Researcher: The site on the outer-membrane lipoprotein LolB is a stretch of β-strands rich in lysine and arginine. How can a small helical binder meet all that positive charge and still find something nonpolar to grip?

The target is: MLSACTNISVPEGTPSESWRLVGKLGVRSPDYNGSAAVDWQQSIERYEISLTGALGVSVANIAGDQRLVQITRGDEPTRTLPTQALSEEIGYELPLAHLSYWVRGVPDPGYAATEHETGFDQAGWRIEYLGFEASMPRKIRFTRDATKLTLIVRNWEF

The starting binder, 80 residues long, is: SDPEARFRAFLEEQKDDGFPPEEIERFLDDVRRSLAGRLSRPELLAAVLAILEATGGDVDAARELFERIASDPAQRPLLQ

The two are predicted to dock like this:
């Protein structure tokens, strides 16, 4: 249906893509150090992220979109916050809007990026692609100030 | 080069990235027991490291890969 017809425009710049990644996230920051199993499903602009702790007894779910995020920690009641409040709520920076591009190997198109040997710098973060499989990132390191996030992707689904 | 040194460097990188080395050490021990001591320690470390590198250092994925290799008659010689 792409309108090869001259007068029909397909919306461009839509950030929506559907995919799922399964892997592990390592976090080193001033207020939190640890790792979790990750199951991240992205549907258009909505995401749902499950984080399971190393012992398998702690589960956190983060679901939301550009406006609101819902966080459920274990048996605690679900909290709804403005998306901009997520990092303060969890105690370390987790820039999900940017990350949704970075995990796929590309910069967020809304911001300037400066290339380097293993990736790029964007929005105050350094992004390093440390491995690929089938043209998709396998290991990625993200750093800003005293925060380091390391994602190891086991599987991509499209 | 030296499998012992390579394995220790791998553990240090994982620890620096926030991943506990204990899971990897348990995986090593599990592989050693599964192979019933058929490999020398250098051979065991090299095999385990190869599996971990093939799976990006994800121990869960590494266990799955090892189990597939160990259960596939066509691929068992790769462990020996």
């Amino acid at each position: 249906m792409l309108s090869a017809c001259t007068n029909i425009s397909v919306p461009e710049g839509t950030p929506s893509e559907s995919w799922r990644l399964v892997g592990k996230l390592g976090v080193r920051s001033p207020d939190y150090n640890g790792s979790a199993a990750v199951d991240w499903q992205q549907s258009i602009e909505r995401y749902e992220i499950s984080l399971t702790g190393a012992l398998g007894v702690s589960v956190a779910n983060i679901a939301g979109d550009q406006r609101l995020v819902q966080i459920t920690r274990g048996d605690e009641p679900t909290r709804t916050l403005p998306t901009q409040a997520l990092s303060e709520e969890i105690g370390y920076e987790l820039p999900l809007a940017h990350l949704s591009y970075w995990v796929r190997g590309v910069p967020d198109p809304g911001y300037a990026a400066t290339e380097h040997e293993t990736g790029f710098d964007q929005a105050g973060w350094r992004i390093e692609y440390l491995g690929f499989e089938a043209s998709m990132p396998r290991k990625i390191r993200f750093t800003r100030d005293a925060t380091k996030l390391t994602l190891i992707v086991r599987n991509w689904e499209f | 080069s030296d499998p012992e040194a390579r394995f220790r460097a791998f553990l240090e990188e994982q620890k620096d990235d926030g991943f506990p080395p204990e899971e990897i050490e348990r995986f090593l021990d599990d592989v050693r027991r599964s192979l019933a001591g058929r490999l020398s320690r250098p051979e065991l470390l090299a095999a385990v490291l190869a599996i971990l590198e093939a799976t990006g250092g994800d121990v869960d994925a590494a266990r799955e890969l090892f189990e597939r290799i160990a259960s596939d008659p066509a691929q068992r010689p790769l462990l020996q």

Modeller: All the structures and outcomes here are computational predictions, plausible but not measured by experiment. Each mutant is compared with the working design, the best binder so far.

Researcher: The first mutant combines E13Q and G18A. The binder's E13, in helix 1, forms salt bridges with target K139 and R141, while G18, in the following loop, grazes target G26, R28, G34 and S35.

Modeller: It scores about level with the working design, which stays. A18 packs against target G26, V27 and R28 and makes a backbone hydrogen bond to S35, but Q13 loses the salt bridges. The changes may offset each other, or neither may matter much.

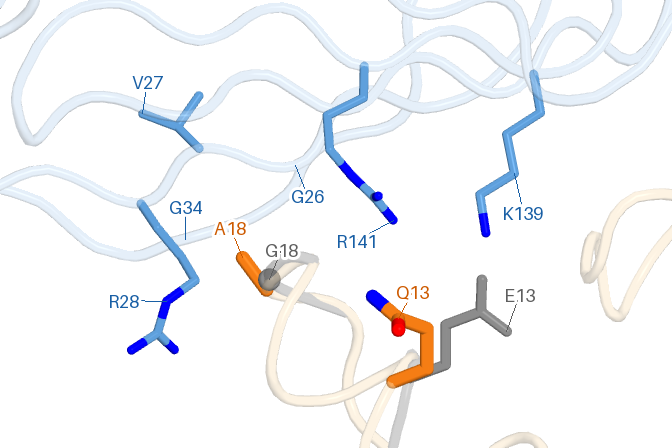
G18A and E13Q near target G26, V27, R28, K139 and R141, with old side chains gray, new ones orange and target residues blue. The close-ups each come from a single predicted structure, whose polar contacts are dashed; a bond that most other predictions lack is treated as absent in the text.

Researcher: What about F19L with D60W? The binder's loop residue F19 lies against target K24, L25, G26, S35, T150 and I152. Its D60, in helix 4, only brushes target R154.

Modeller: Predicted binding is weaker, and the model cannot place the binder reliably. Leucine may cover less of that patch than a flat ring does, but this pair alone cannot show which change is responsible.

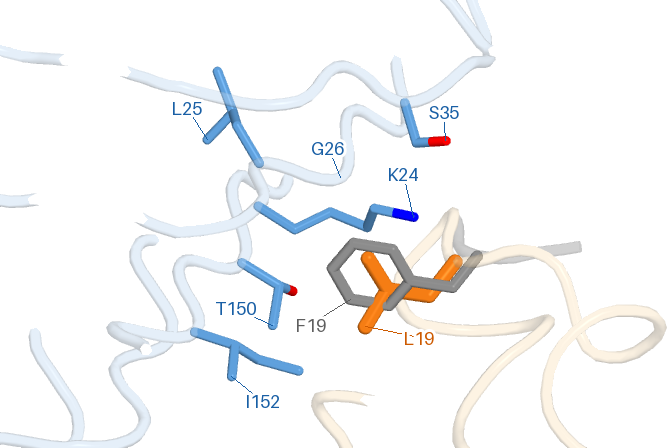
F19L beside target K24, L25, G26, S35, T150 and I152.

Researcher: A61G removes a helix 4 methyl group that rests on target R154.

Modeller: The modelled interaction is essentially unchanged. G61 hardly reaches R154, whose salt bridge passes from the binder's E64 to its D60, and binder D16 loses its bridge to target K148. The methyl seems dispensable, perhaps because R154 has alternative partners.

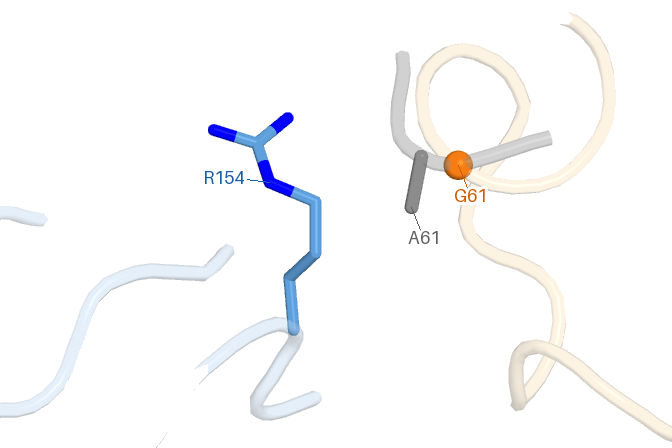
A61G next to target R154.

Researcher: Next are K15Q and D58N. The binder's K15, in helix 1, hydrogen bonds through its backbone to target R28, and its loop residue D58 leans on target K24.

Modeller: This mutant comes out far behind in the prediction, with no trustworthy pose. Glutamine can offer the same backbone bond, so I suspect the loss of negative charge at 58, though neither change is isolated.

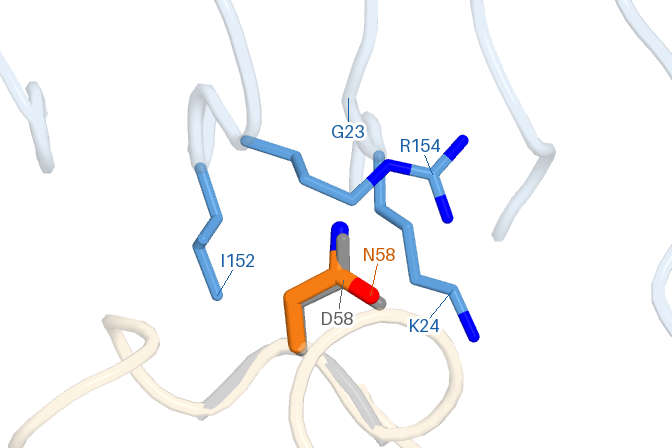
D58N, laid onto the earlier design's pose, near target K24, I152 and R154.

Researcher: And E13Q by itself, at the glutamate that pairs with target K139 and R141?

Modeller: Predicted binding holds steady. Q13 only skims R141, and hydrogen bonds from binder D17 to target T150 and from binder A54 to target R138 disappear. Those salt bridges appear expendable, possibly because D17 serves the same target residues. It also suggests G18A added little earlier.

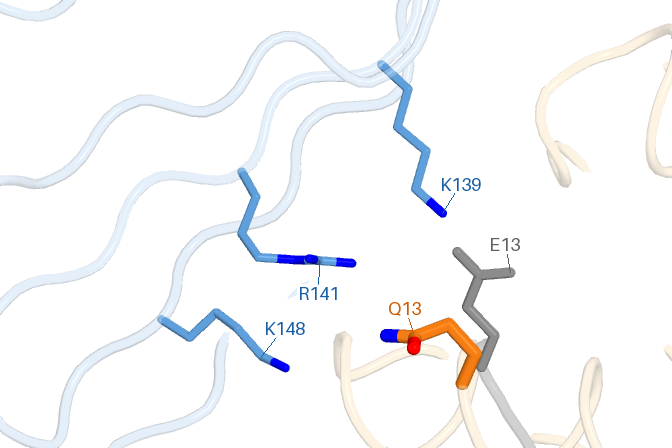
E13Q near target K139, R141 and K148.

Researcher: Suppose D17E comes with F19W. The binder's D17, in helix 1, bridges to target K139, R141 and K148 and both packs against and hydrogen bonds to T150. Its F19 covers the patch from target K24 across to I152.

Modeller: The pair is predicted to destabilize the complex severely, and no dependable pose emerges. Both changes keep the chemical class but enlarge the side chain, so size may be the trouble at either position or both.

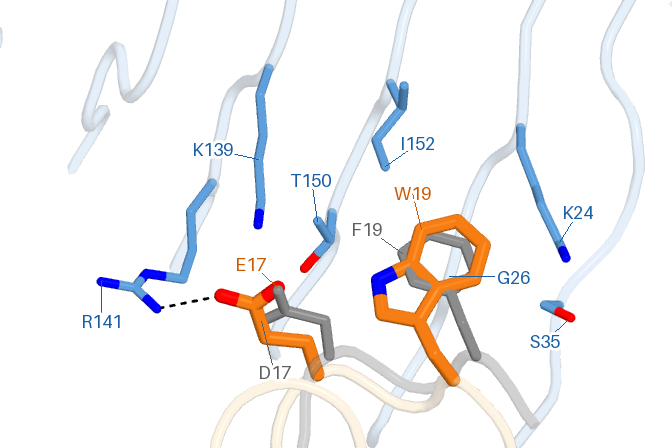
F19W and D17E among target K24, G26, S35, K139, R141, T150 and I152.

Researcher: What does D16V do? This helix 1 aspartate holds target K148 by a salt bridge and a backbone hydrogen bond.

Modeller: The modelled interaction gets weaker. V16 keeps the backbone bond but cannot form the bridge. Other mutants lose that bridge harmlessly, so the cost may lie in removing negative charge here, or in valine's poor fit to a helix.

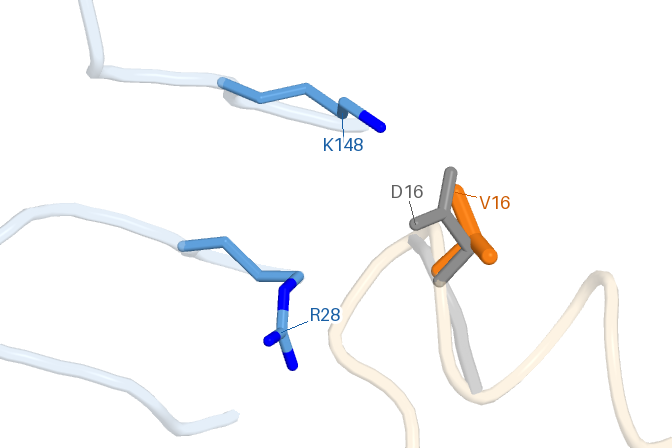
D16V beside target R28 and K148.

Researcher: E25Y alters a helix 2 residue with no lasting contact to the target.

Modeller: It comes out even in the prediction. Y25 finds no partner either, and although binder A54 loses its backbone bond to target R138, the position is probably too remote to matter.

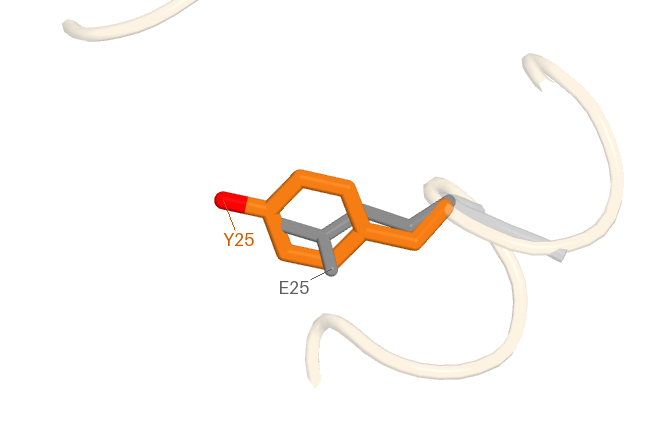
E25Y, with no target residue close enough to be drawn.

Researcher: E13R reverses the charge on the glutamate bridging to target K139 and R141. How does that fare?

Modeller: It scores below the working design. R13 makes no stable contact with the target. Since neutral glutamine is tolerated, the likely cause is repulsion from K139 and R141 rather than the missing bridges.

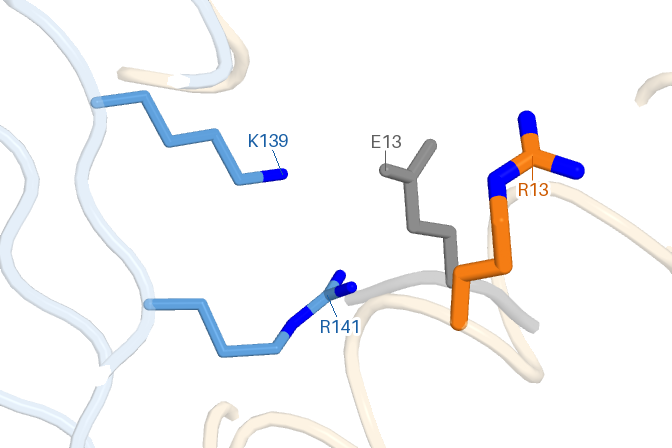
E13R near target K139 and R141.

Researcher: Then K15R, where the binder's backbone bonds to target R28?

Modeller: Predicted binding is much the same. R15 keeps that bond, as expected for a contact made by the main chain. The binder's D16 bridge to target K148 and its A61 contact with target R154 lapse without evident cost.

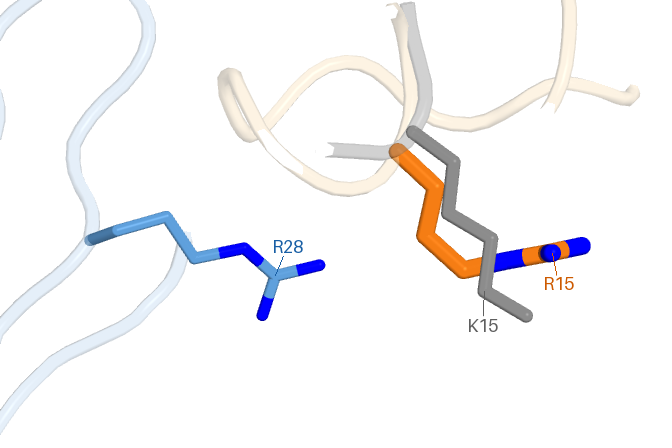
K15R next to target R28.

Researcher: Now Q14Y with D58E. The binder's Q14, in helix 1, lightly touches target K139 and I152, and its D58 rests against target K24.

Modeller: Together they are predicted to stabilize the complex, and this becomes the working design. Y14 hydrogen bonds to K24, while the longer E58 packs against target K24, I152 and R154. Binder D60 gains a salt bridge to R154 as A61 loses contact. Both new side chains reach further, and either could explain the gain.

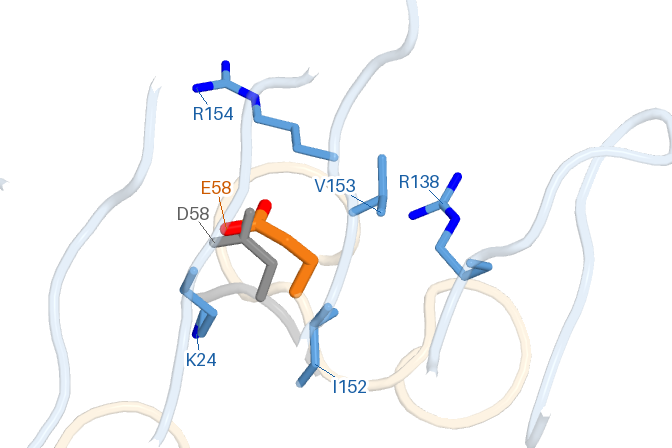
D58E among target K24, R138, I152 and R154.

Researcher: From there, consider D17H and E58V. The binder's D17 engages target K139, R141, K148 and T150, and its E58 lies on target K24, I152 and R154.

Modeller: Predicted binding is far weaker, and the binder's placement becomes uncertain. Both changes strip an acid from beside a strongly basic surface, a plausible cause, but their shares cannot be separated.

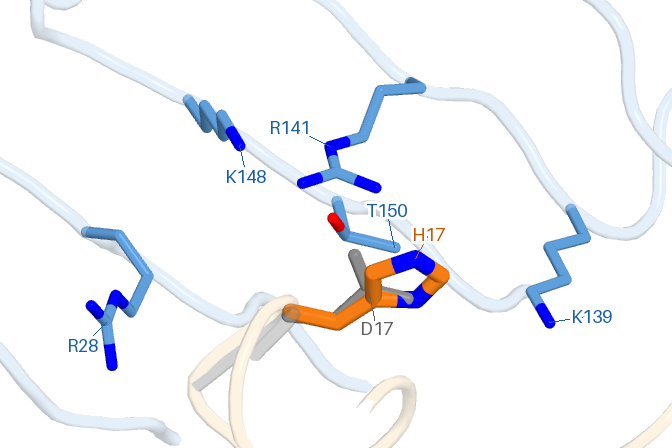
D17H near target R28, K139, R141, K148 and T150.

Researcher: What if E58D alone shortens the side chain lying on target K24, I152 and R154?

Modeller: It scores on a par with the working design, so E58 stays. D58 packs only against I152. The extra reach evidently matters little, which points to Q14Y as the main source of the earlier gain.

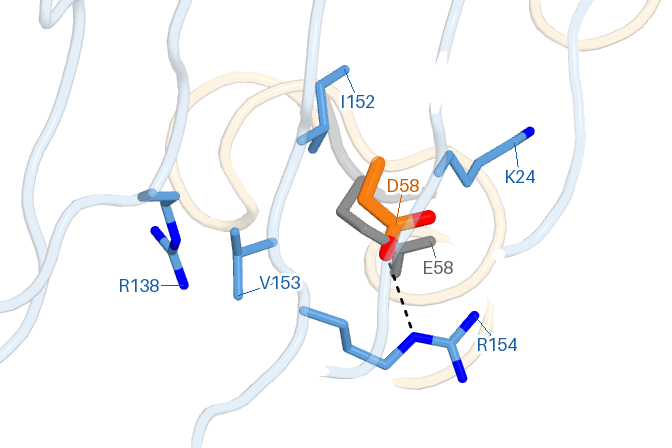
E58D beside target K24, R138, I152 and R154.

Researcher: How about D60W alone? The binder's D60 now packs against target R154 and forms a salt bridge with it.

Modeller: The modelled interaction is neither stronger nor weaker. W60 still lies on R154, as aromatic rings often do on arginine, and binder D16 picks up a bridge to target R28. That makes F19L the likelier culprit in the earlier pair, although the background differs.

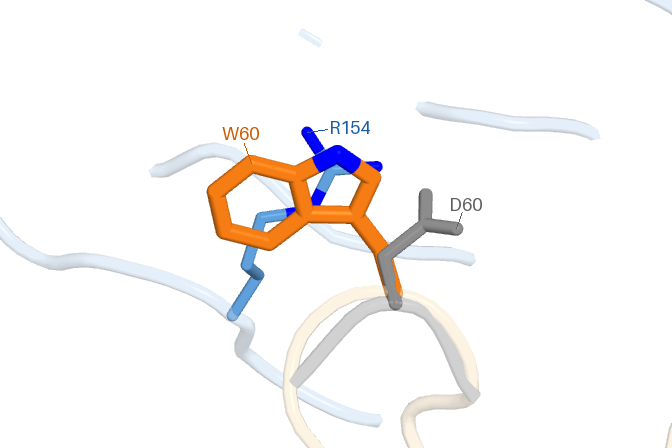
D60W next to target R154.

Researcher: G56F replaces a loop glycine that makes glancing contact with target R138, K139 and I152.

Modeller: This mutant comes out ahead in the prediction and becomes the working design. F56 packs against target G131 and R138, although binder T55 loses a backbone hydrogen bond to R138. The ring probably covers surface that glycine left open, between a target residue with no side chain and a long arginine.

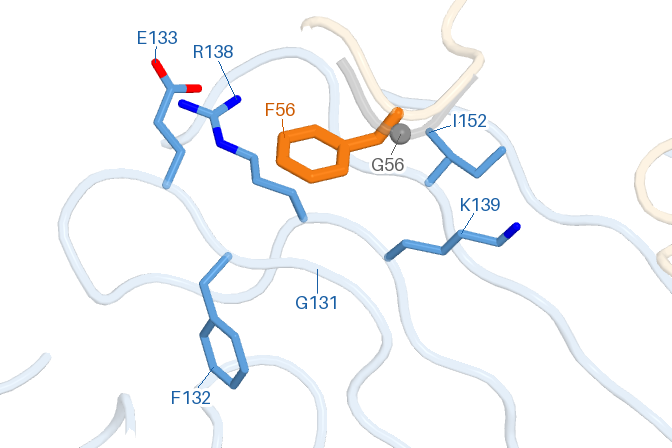
G56F near target G131, F132, E133, R138, K139 and I152.

Researcher: K15D flips the charge where the binder's backbone meets target R28. What follows?

Modeller: There is no clear shift in predicted binding, so K15 remains. D15 keeps the backbone bond and adds a salt bridge to R28. An exposed ion pair may barely repay the cost of displacing water.

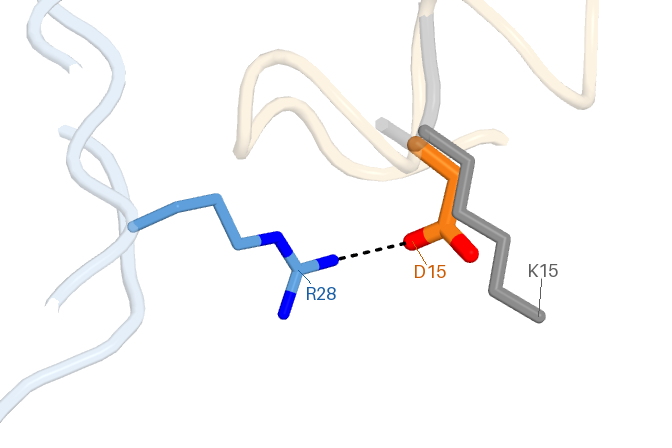
K15D beside target R28.

Researcher: And K15D together with E58D? The binder's K15 has its backbone bond to target R28, and its E58 now packs against target I152 and R154.

Modeller: The mutant ties with the working design in the prediction. D15 again bridges to R28, and D58 bridges to target R138 and R154. Binder E13 loses its bridge to target K139, and binder D60 leaves R154, so contacts seem to be traded without net benefit.

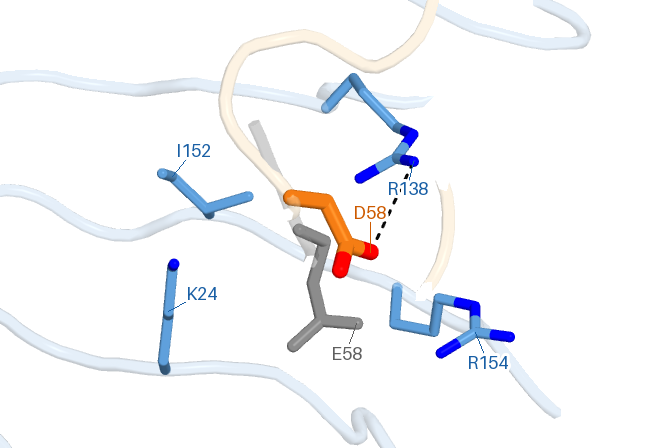
E58D among target K24, R138, I152 and R154.

Researcher: Take E58D with A70E. The binder's E58 rests on target I152 and R154, while its A70, in helix 4, has no persistent target contact.

Modeller: Predicted binding stays about where it was. D58 bridges to target R138 and R154, and E70 remains out of contact. The binder's K15 bond to target R28 and its D60 packing on R154 are lost. An extra acid away from the interface appears to add little.

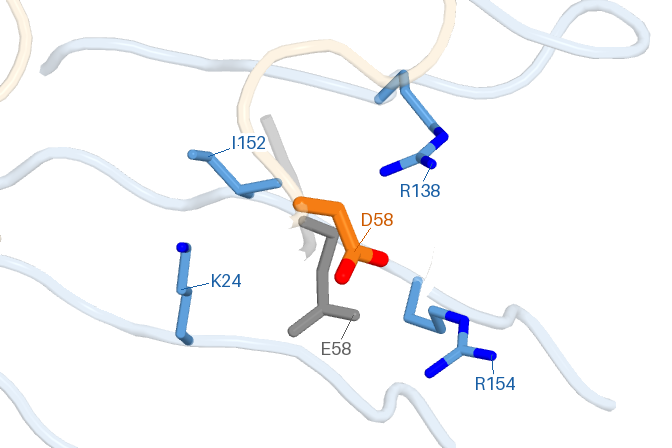
E58D close to target K24, R138, I152 and R154.

Researcher: Which design is best overall?

Modeller: The one carrying Q14Y, G56F and D58E. It scores far above the starting binder, and its interface is predicted with confidence.

Its sequence is: SDPEARFRAFLEEYKDDGFPPEEIERFLDDVRRSLAGRLSRPELLAAVLAILEATFGEVDAARELFERIASDPAQRPLLQ

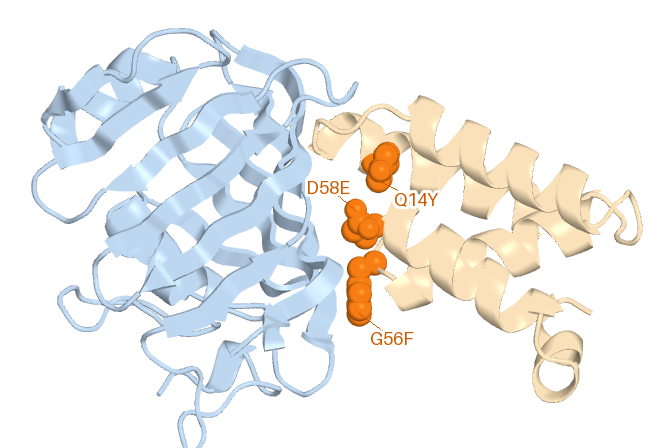
The final complex, with the target pale blue, the binder pale orange and the side chains that differ from the start as orange spheres.

Researcher: So what does this target want from a binder?

Modeller: The predictions favor aromatic contacts supported by well-placed acids. On the binder, that means tyrosine at 14 to hydrogen bond with target K24, phenylalanine at 56 against target G131 and R138, and phenylalanine at 19 over target G26 and I152. They also favor aspartate at 16 by target K148, aspartate at 17 among target K139, R141 and K148, and either acid at 58. The case for 17, 19 and 58 is less certain, since the unfavorable changes there came in pairs.

Binder positions 15, 25, 60, 61 and 70 each tolerate at least one alternative, and extra salt bridges bring no dependable predicted gain. The predictions argue against positive charge at 13 and valine at 16, and more tentatively against resizing F19 or removing the acids at 17 and 58.